# Editing a minibinder against a protein-tyrosine-phosphatase

The target is a protein-tyrosine-phosphatase from unclassified Betaproteobacteria.

Target sequence: MHRVLFVCTGNIFRSLTAEHALRRALNGRSGVHVSSAGTADYPYVVRPNVRDYLRAKGFDVGGHQRRTLTREILEESHLVIAMSTDHHAHILERYGLAVPLFLEASGDGAAALPDIEEAVLDYQTNPAAVDAHVHATIDRIIALASRLAGRLDALLNRDSIVRSA

Starting minibinder sequence: QFRFNWESLSDSGQSSEEDREEFLKAFKEPVLGRLPESTDLSDLSEEDLRALQIYVDAAREKGMTLREAAKDLAKI

Modelled complex:
């Protein structure tokens, strides 16, 4: 059993999406378990706009229970993928592990996947821009997860051992 | 019956109306996916008030002011 872990801040947006998108792209492939966690220790819940758009893309996240990243979760994982640079930095600083970014692992080489407040400066008063960012980010993660599924064997061979901190 | 309390886990009522307003705005958007149009709790269901209490309690447990926690809630 190979375990793939996606990490973002809240575990209610980017890593949740990547988890479901990769699981779908693997299409019932045996021997791979996909999961996600968040760096923040806060009782976040999935927002209706995220939930509703994921539903529209065919993902039912109503049973999702966000979880805080722990050393135990990392040590169980064979491949750990940070959704953005701050998650990469957190894992490196706290656990001593250098992990690939989602865009790197997917073969895109682009920068971080920004959170809502990073991409939409007026997020509290601009729901249209917030929704647009959420939809675009989900669409991008779904497309990149399909590419990641095709690269997964190569990545597992290179990152088959997660270092303990 | 559930009763929401801004000052749960707090020492003697240090939250201001402005701090409560800012926190509720941050709570409504990232938790409920709605624009913060008011600080009025009357538009929240009992389930939403229970969720709000959990977030207020978590902020207090971390020793954060409501203003500090409002910024933290924006990150998901």
């Amino acid at each position: 059993m190979h375990r793939v872990l996606f990490v973002c801040t809240g575990n209610i947006f980017r890593s949740l999406t990547a988890e479901h998108a990769l699981r779908r792209a693997l299409n019932g492939r045996s021997g791979v378990h996909v999961s996600s966690a968040g760096t923040a220790d806060y009782p976040y819940v999935v927002r209706p706009n995220v939930r509703d758009y994921l539903r529209a893309k065919g993902f039912d996240v109503g049973g999702h229970q966000r979880r805080t990243l722990t050393r135990e979760i990392l040590e169980e994982s064979h491949l750990v993928i940070a959704m953005s640079t701050d998650h990469h930095a957190h894992i490196l600083e706290r656990y001593g592990l250098a992990v690939p970014l989602f865009l790197e692992a997917s073969g895109d080489g682009a920068a971080a996947l920004p959170d809502i407040e990073e991409a939409v400066l007026d997020y509290q008063t601009n729901p249209a821009a917030v929704d647009a960012h959420v939809h675009a980010t989900i669409d991008r993660i779904i497309a990149l997860a399909s590419r990641l599924a095709g690269r997964l064997d190569a990545l597992l061979n290179r990152d088959s051992i997660v270092r303990s901190a | 019956q559930f009763r929401f309390n801004w000052e749960s886990l707090s020492d003697s009522g240090q939250s201001s109306e402005e701090d409560r307003e800012e926190f509720l705005k941050a709570f409504k958007e990232p938790v409920l996916g709605r624009l913060p149009e008011s600080t009025d709790l009357s538009d929240l269901s009992e389930e939403d008030l229970r969720a709000l209490q959990i977030y207020v309690d978590a902020a207090r447990e971390k020793g954060m002011t409501l203003r500090e926690a409002a910024k933290d809630l924006a990150k998901i």

Nothing here is measured in a laboratory: structures and binding outcomes alike are computed predictions.

## p.Glu29Gln

What happens when p.Glu29Gln removes a charge from the binder's second helix? The edit is predicted to be harmless, doing about as well as the template, meaning the best design so far. Glu29 forms a salt bridge with target Arg47, which neutral glutamine cannot do. The bridge may be dispensable, although the mutant's placement on the target is uncertain. The starting design remains the template.

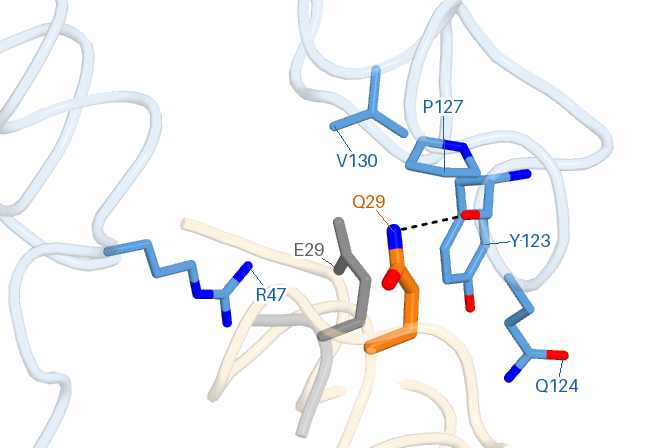
Binder edit p.Glu29Gln, with the old side chain gray, the new one orange, and target Arg47, Tyr123, Gln124, Pro127 and Val130 blue. Each close-up shows one of several predicted models, with close polar atoms joined by dashes; only those that persist from model to model count as bonds in the text.

## p.Leu32Gln + p.Ala74Glu

How does the binder fare with two nonpolar residues made polar? This pair is predicted to be harmful and is dropped. In the template, Leu32 in helix 2 only grazes target Pro48, while Ala74 in the tail rests against target Glu117 and Tyr123. A glutamate there might repel Glu117, but the mutant has no reliable modelled arrangement, and neither edit is tested alone.

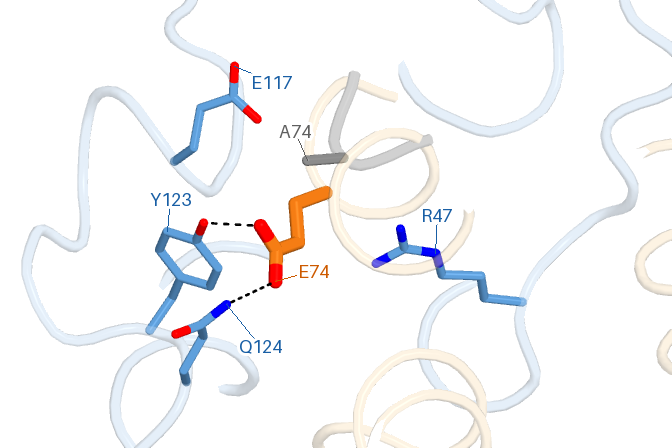
Binder edit p.Ala74Glu with target Arg47, Glu117, Tyr123 and Gln124.

## p.Ala51Phe + p.Ile76Ser

What follows from adding a ring to helix 3 while shrinking the terminal residue? Together, the edits are predicted to be helpful, and this mutant becomes the template. Binder Ala51 has no lasting contact, whereas Phe51 reaches target Val45. Binder Ser76 gives up isoleucine's packing against target Tyr44 and Ile116, but stays against Ile12 and Phe13 and adds a hydrogen bond to Asp115.

Covering a nonpolar valine and offering aspartate a hydroxyl are both plausible gains, though their shares cannot be separated. The improvement comes despite the loss of binder Glu29's salt bridge to target Arg47.

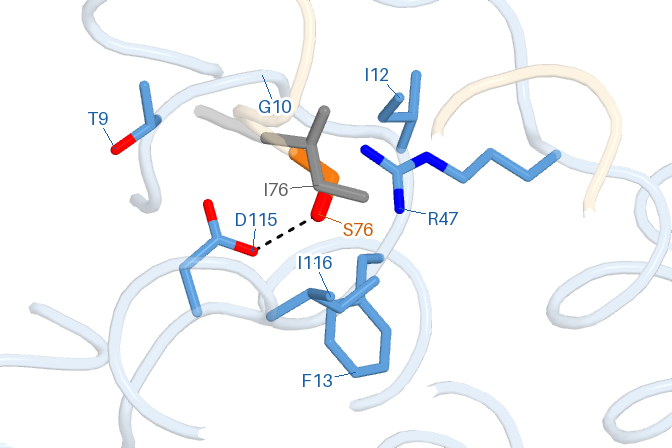
Binder edit p.Ile76Ser with target Thr9, Gly10, Ile12, Phe13, Arg47, Asp115 and Ile116.

## p.Asp72His

Does histidine in place of aspartate matter in helix 4? The prediction is that p.Asp72His is harmless but brings no gain, so the template stands. Either residue hydrogen bonds to target Tyr44 through its own backbone, which may explain why the side chain makes little difference in this setting.

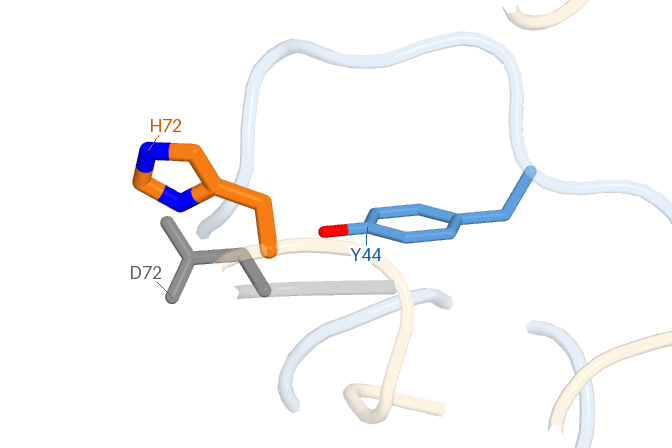
Binder edit p.Asp72His beside target Tyr44.

## p.Thr39Ile

What does a loop threonine turned to isoleucine do? This edit is predicted to be harmful and is not kept. Neither residue holds a steady contact with the target, yet the template's salt bridge between binder Lys75 and target Glu117 disappears. An indirect effect is possible, but contacts at position 39 do not explain the result.

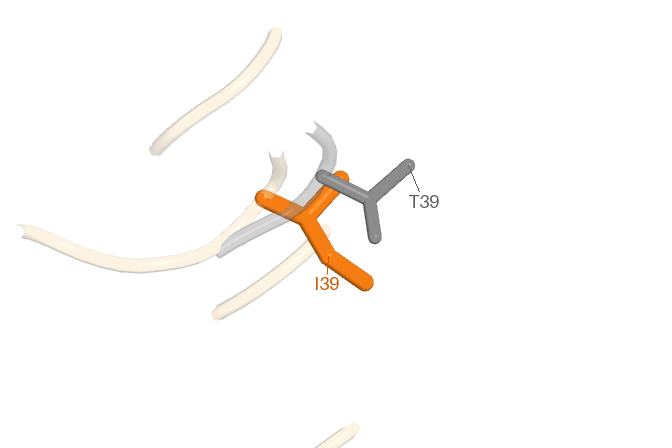
Binder edit p.Thr39Ile, with no target residue near enough to draw.

## p.Leu73Ile

And if a side chain in helix 4 branches at a different carbon? The swap is predicted to be harmless, with no advantage, and Leu73 stays. That leucine lightly brushes target Tyr42, Tyr44 and Arg47. Isoleucine settles against Tyr42 and bonds to Arg47 through its backbone, but binder Ala74 and Lys75 lose their packing and salt bridge, respectively, with target Glu117. The gains and losses may cancel.

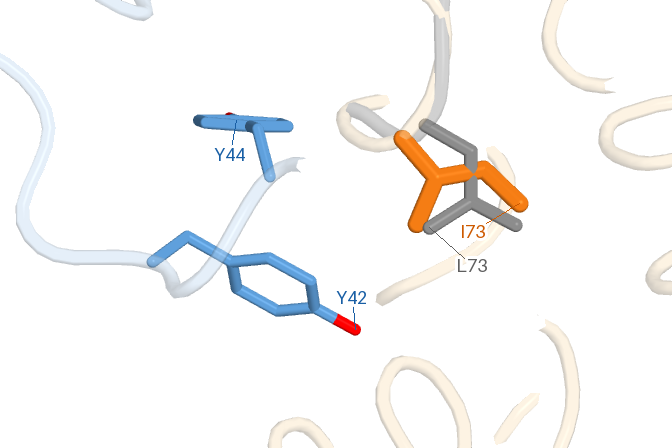
Binder edit p.Leu73Ile with target Tyr42 and Tyr44.

## p.Glu29Arg + p.Ile54Arg + p.Ser76Ile

How do two new arginines combine with a return to the terminal isoleucine? The combination is predicted to be very harmful and is discarded. In the template, Glu29 lies against target Gln124 and Pro127, Ile54 in helix 3 covers target Pro43, and Ser76 bonds to target Asp115. Arginine may suit the nonpolar proline surfaces poorly, and isoleucine lacks serine's hydroxyl. These remain guesses, since the mutant cannot be placed with confidence.

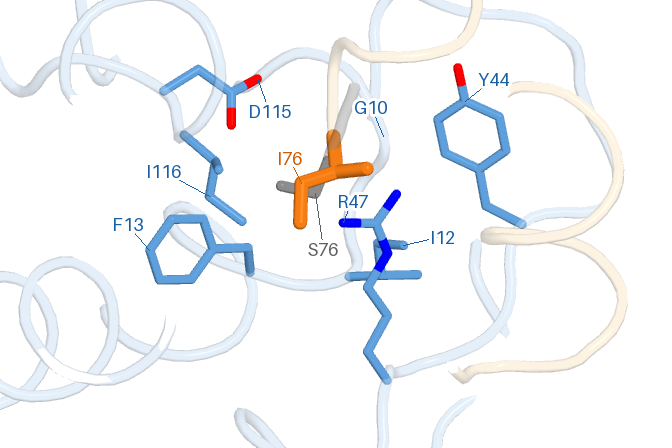
Binder edit p.Ser76Ile with target Gly10, Ile12, Phe13, Tyr44, Arg47, Asp115 and Ile116.

## p.Gly33Met

What comes of giving the glycine after helix 2 a long side chain? Methionine here is predicted to be harmful, so the template keeps Gly33. The glycine just skims target Pro127, while Met33 leans on target Asn49. The new contact does not account for the setback; perhaps the loop needs the backbone freedom that glycine allows.

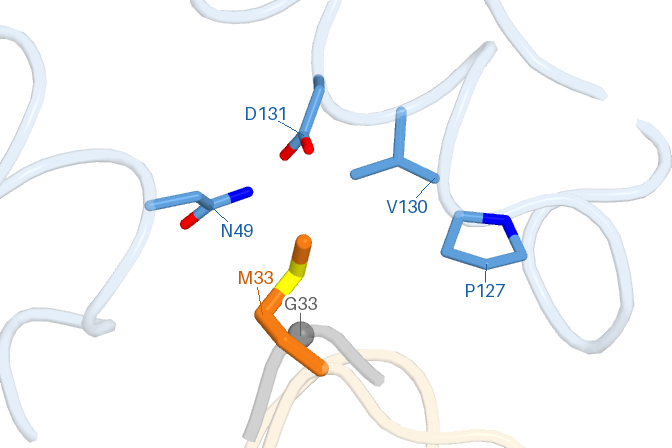
Binder edit p.Gly33Met with target Asn49, Pro127, Val130 and Asp131.

## p.Ala58Val

How does helix 3 respond when alanine grows into valine? The edit is predicted to be harmful and is set aside. Binder Ala58 nestles against target Tyr42 and Pro43, but Val58 finds no stable partner. Farther away, binder Glu29, Pro30 and Leu35 lose their contacts with target Gln124, Tyr123 and Thr125, respectively. The branched side chain may be too large for a close fit, shifting the binder as a whole.

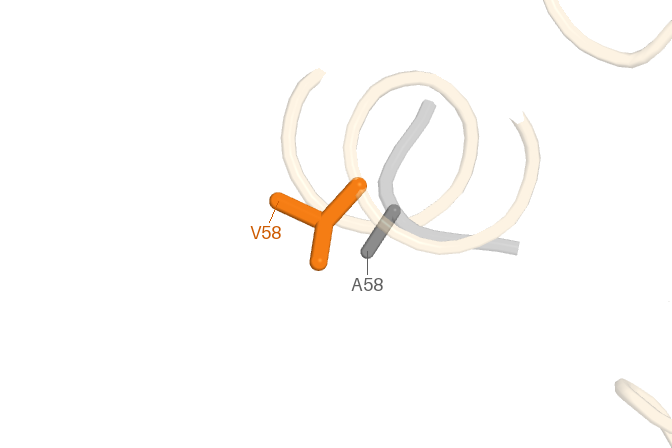
Binder edit p.Ala58Val, with the old binder laid onto the new pose and no target residue near enough to draw.

## p.Glu29Ala + p.Ala74Phe + p.Ser76Phe

What if position 29 is trimmed and the tail gains two rings? These edits are predicted to be severely harmful, and the template is unchanged. Its Glu29 meets target Gln124 and Pro127, its Ala74 meets target Arg47, Glu117 and Tyr123, and its Ser76 meets target Ile12, Phe13 and Asp115. Phenylalanines could crowd the tail's site, but no dependable arrangement emerges for the mutant, and no single edit can be blamed.

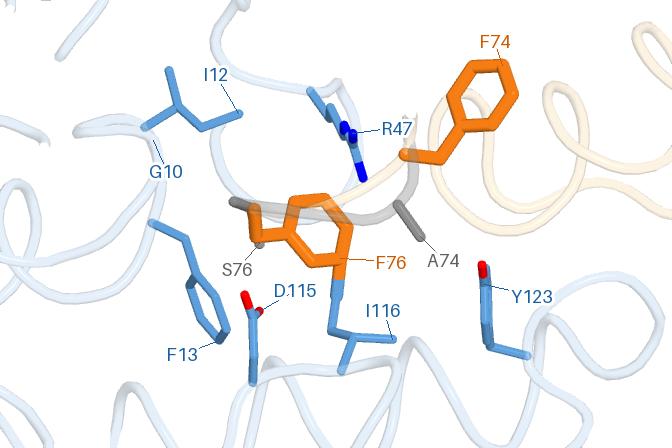
Binder edits p.Ala74Phe + p.Ser76Phe with target Gly10, Ile12, Phe13, Arg47, Asp115, Ile116 and Tyr123.

## p.Val31Leu + p.Ala58His + p.Lys75Arg

Where do larger residues in helix 2, helix 3 and the tail lead? Their joint effect is predicted to be very harmful, and none is kept. In the template, Val31 sits at the fringe of target Val45, Arg47 and Pro48, while Lys75 touches target Thr9 and Tyr44 and pairs with Glu117. Histidine replacing binder Ala58 might crowd target Tyr42 and Pro43, consistent with the valine result. The mutant's position is unresolved, however, and the other edits may contribute.

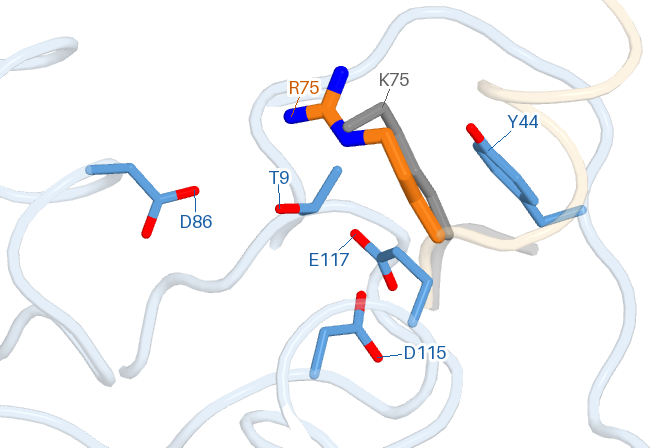
Binder edit p.Lys75Arg with target Thr9, Tyr44, Asp86, Asp115 and Glu117.

## p.Glu29Ile

What does a branched hydrocarbon do at binder position 29? Isoleucine is predicted to be helpful, and the template now carries it. Ile29 keeps glutamate's contacts with target Gln124 and Pro127 and adds Thr125, while binder Ile54 gains target Val45. This stretch of the target seems to reward nonpolar packing. Removing the charge may not be enough, given that glutamine makes no difference in the starting design.

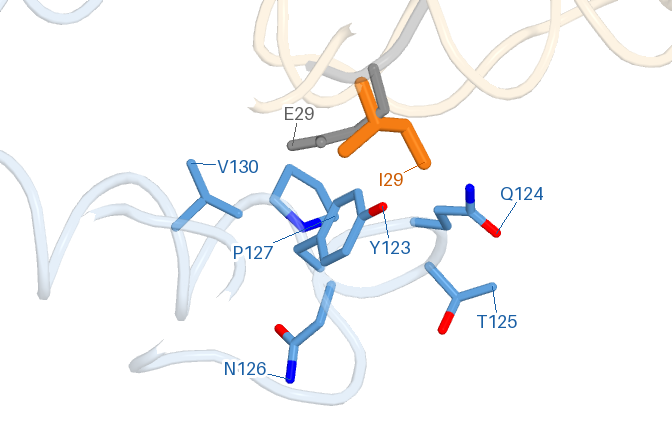
Binder edit p.Glu29Ile with target Tyr123, Gln124, Thr125, Asn126, Pro127 and Val130.

## p.Pro30Leu + p.Lys62Arg + p.Asp72His

How does histidine 72 fare alongside edits in helices 2 and 3? The trio is predicted to be very helpful, making this mutant the template. Binder Leu30 preserves proline's backbone hydrogen bond to target Arg47 and its contact with Tyr123. Binder Arg62, like lysine, lies against target Tyr42 and bonds to the backbone of Asp41, but adds a salt bridge to that aspartate. Binder His72 now rests against target Tyr42 and Tyr44, hydrogen bonding to the latter, and binder Met64 also reaches Tyr42.

Arginine's broad charged group and histidine's ring plausibly suit this acidic, aromatic loop, outweighing losses such as binder Ile29's contact with target Pro127. Credit belongs to the set, especially as p.Asp72His alone is neutral on an earlier template.

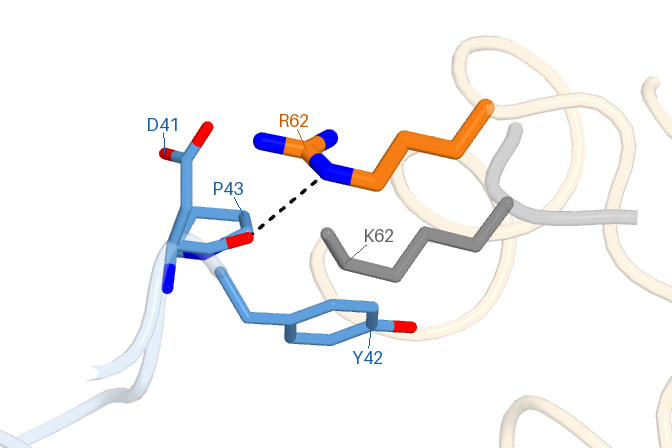
Binder edit p.Lys62Arg with target Asp41, Tyr42 and Pro43.

## p.Arg34His + p.Phe51Met + p.Tyr55Phe

What happens when a loop arginine and two aromatics in helix 3 change together? This set is predicted to be harmful and is left behind. Binder position 34 loses a faint touch on target Pro127. Binder Met51 retains target Val45 but not Pro48, and Phe55 trades target Tyr44 for Pro43 and lacks the hydroxyl that bonds to Val45's backbone. The salt bridge from binder Glu47 to target Arg51 also goes. A looser fit along helix 3 is a reasonable inference, though the edits are not separated.

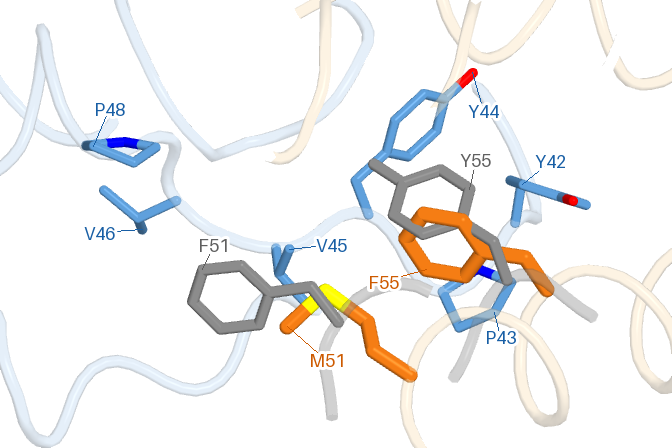
Binder edits p.Phe51Met + p.Tyr55Phe with target Tyr42, Pro43, Tyr44, Val45, Val46 and Pro48.

## p.Glu47Gln

Does neutralizing binder Glu47 in helix 3 change anything? The edit is predicted to be harmless, leaving the mutant level with the template, which is retained. The salt bridge to target Arg51 vanishes, as does the one between binder Arg62 and target Asp41, while binder Ser76 gains a backbone hydrogen bond with target Gly10. Either that bond compensates or the bridges may contribute little.

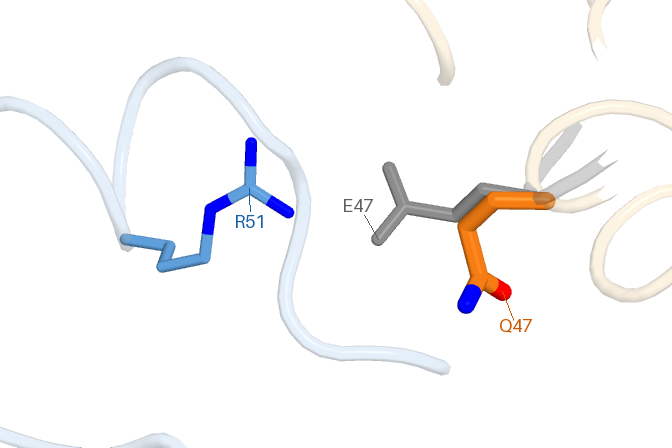
Binder edit p.Glu47Gln beside target Arg51.

## p.Arg3Ser + p.Thr39Ile

What does isoleucine 39 do when paired with a serine near the binder's amino terminus? The pair is predicted to be harmless, offers no gain and is not adopted. Neither loop position steadily engages the target, before or after. Contacts do not explain why p.Thr39Ile is tolerated now, and both the template and the accompanying edit differ from its earlier test.

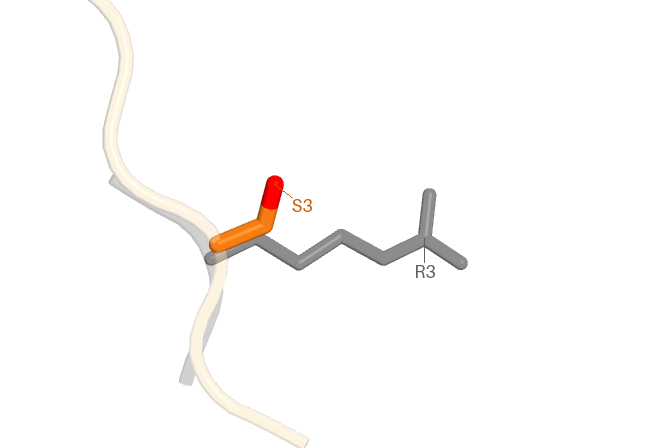
Binder edit p.Arg3Ser, with no target residue near enough to draw.

## What the predictions favor

The best design carries p.Glu29Ile + p.Pro30Leu + p.Ala51Phe + p.Lys62Arg + p.Asp72His + p.Ile76Ser. It is predicted to be far better than the start, and its interface is modelled with confidence.

Final sequence: QFRFNWESLSDSGQSSEEDREEFLKAFKILVLGRLPESTDLSDLSEEDLRFLQIYVDAARERGMTLREAAKHLAKS

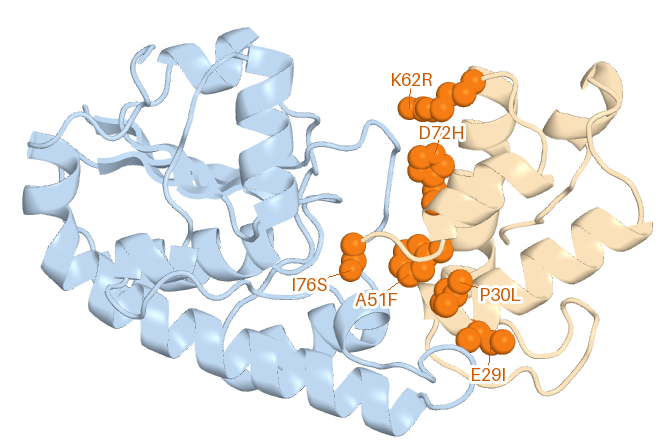
The whole final complex, with the target pale blue, the binder pale orange, and side chains that differ from the start as orange spheres.

So what does this target want from a binder? The predictions favor close coverage of its surface from Asp41 to Pro48. On the binder, that means nonpolar Phe51 and Ile54, Tyr55 with its hydroxyl, and a small alanine at 58. Arg62 and His72, favored as a set with Leu30, both lie against target Tyr42. Hydrophobic Ile29 and Leu30 meet target Gln124 and Tyr123, while in the binder's tail Lys75 lies along target Thr9 and Tyr44 and a small, polar Ser76 bonds to target Asp115.

The predictions disfavor extra bulk at binder position 58 and methionine in place of Gly33. Less certainly, because the evidence comes from combined edits, they discourage large or acidic residues at 74, bulky ones at 76, and arginine at 29 or 54. Individual salt bridges appear more expendable than a snug fit.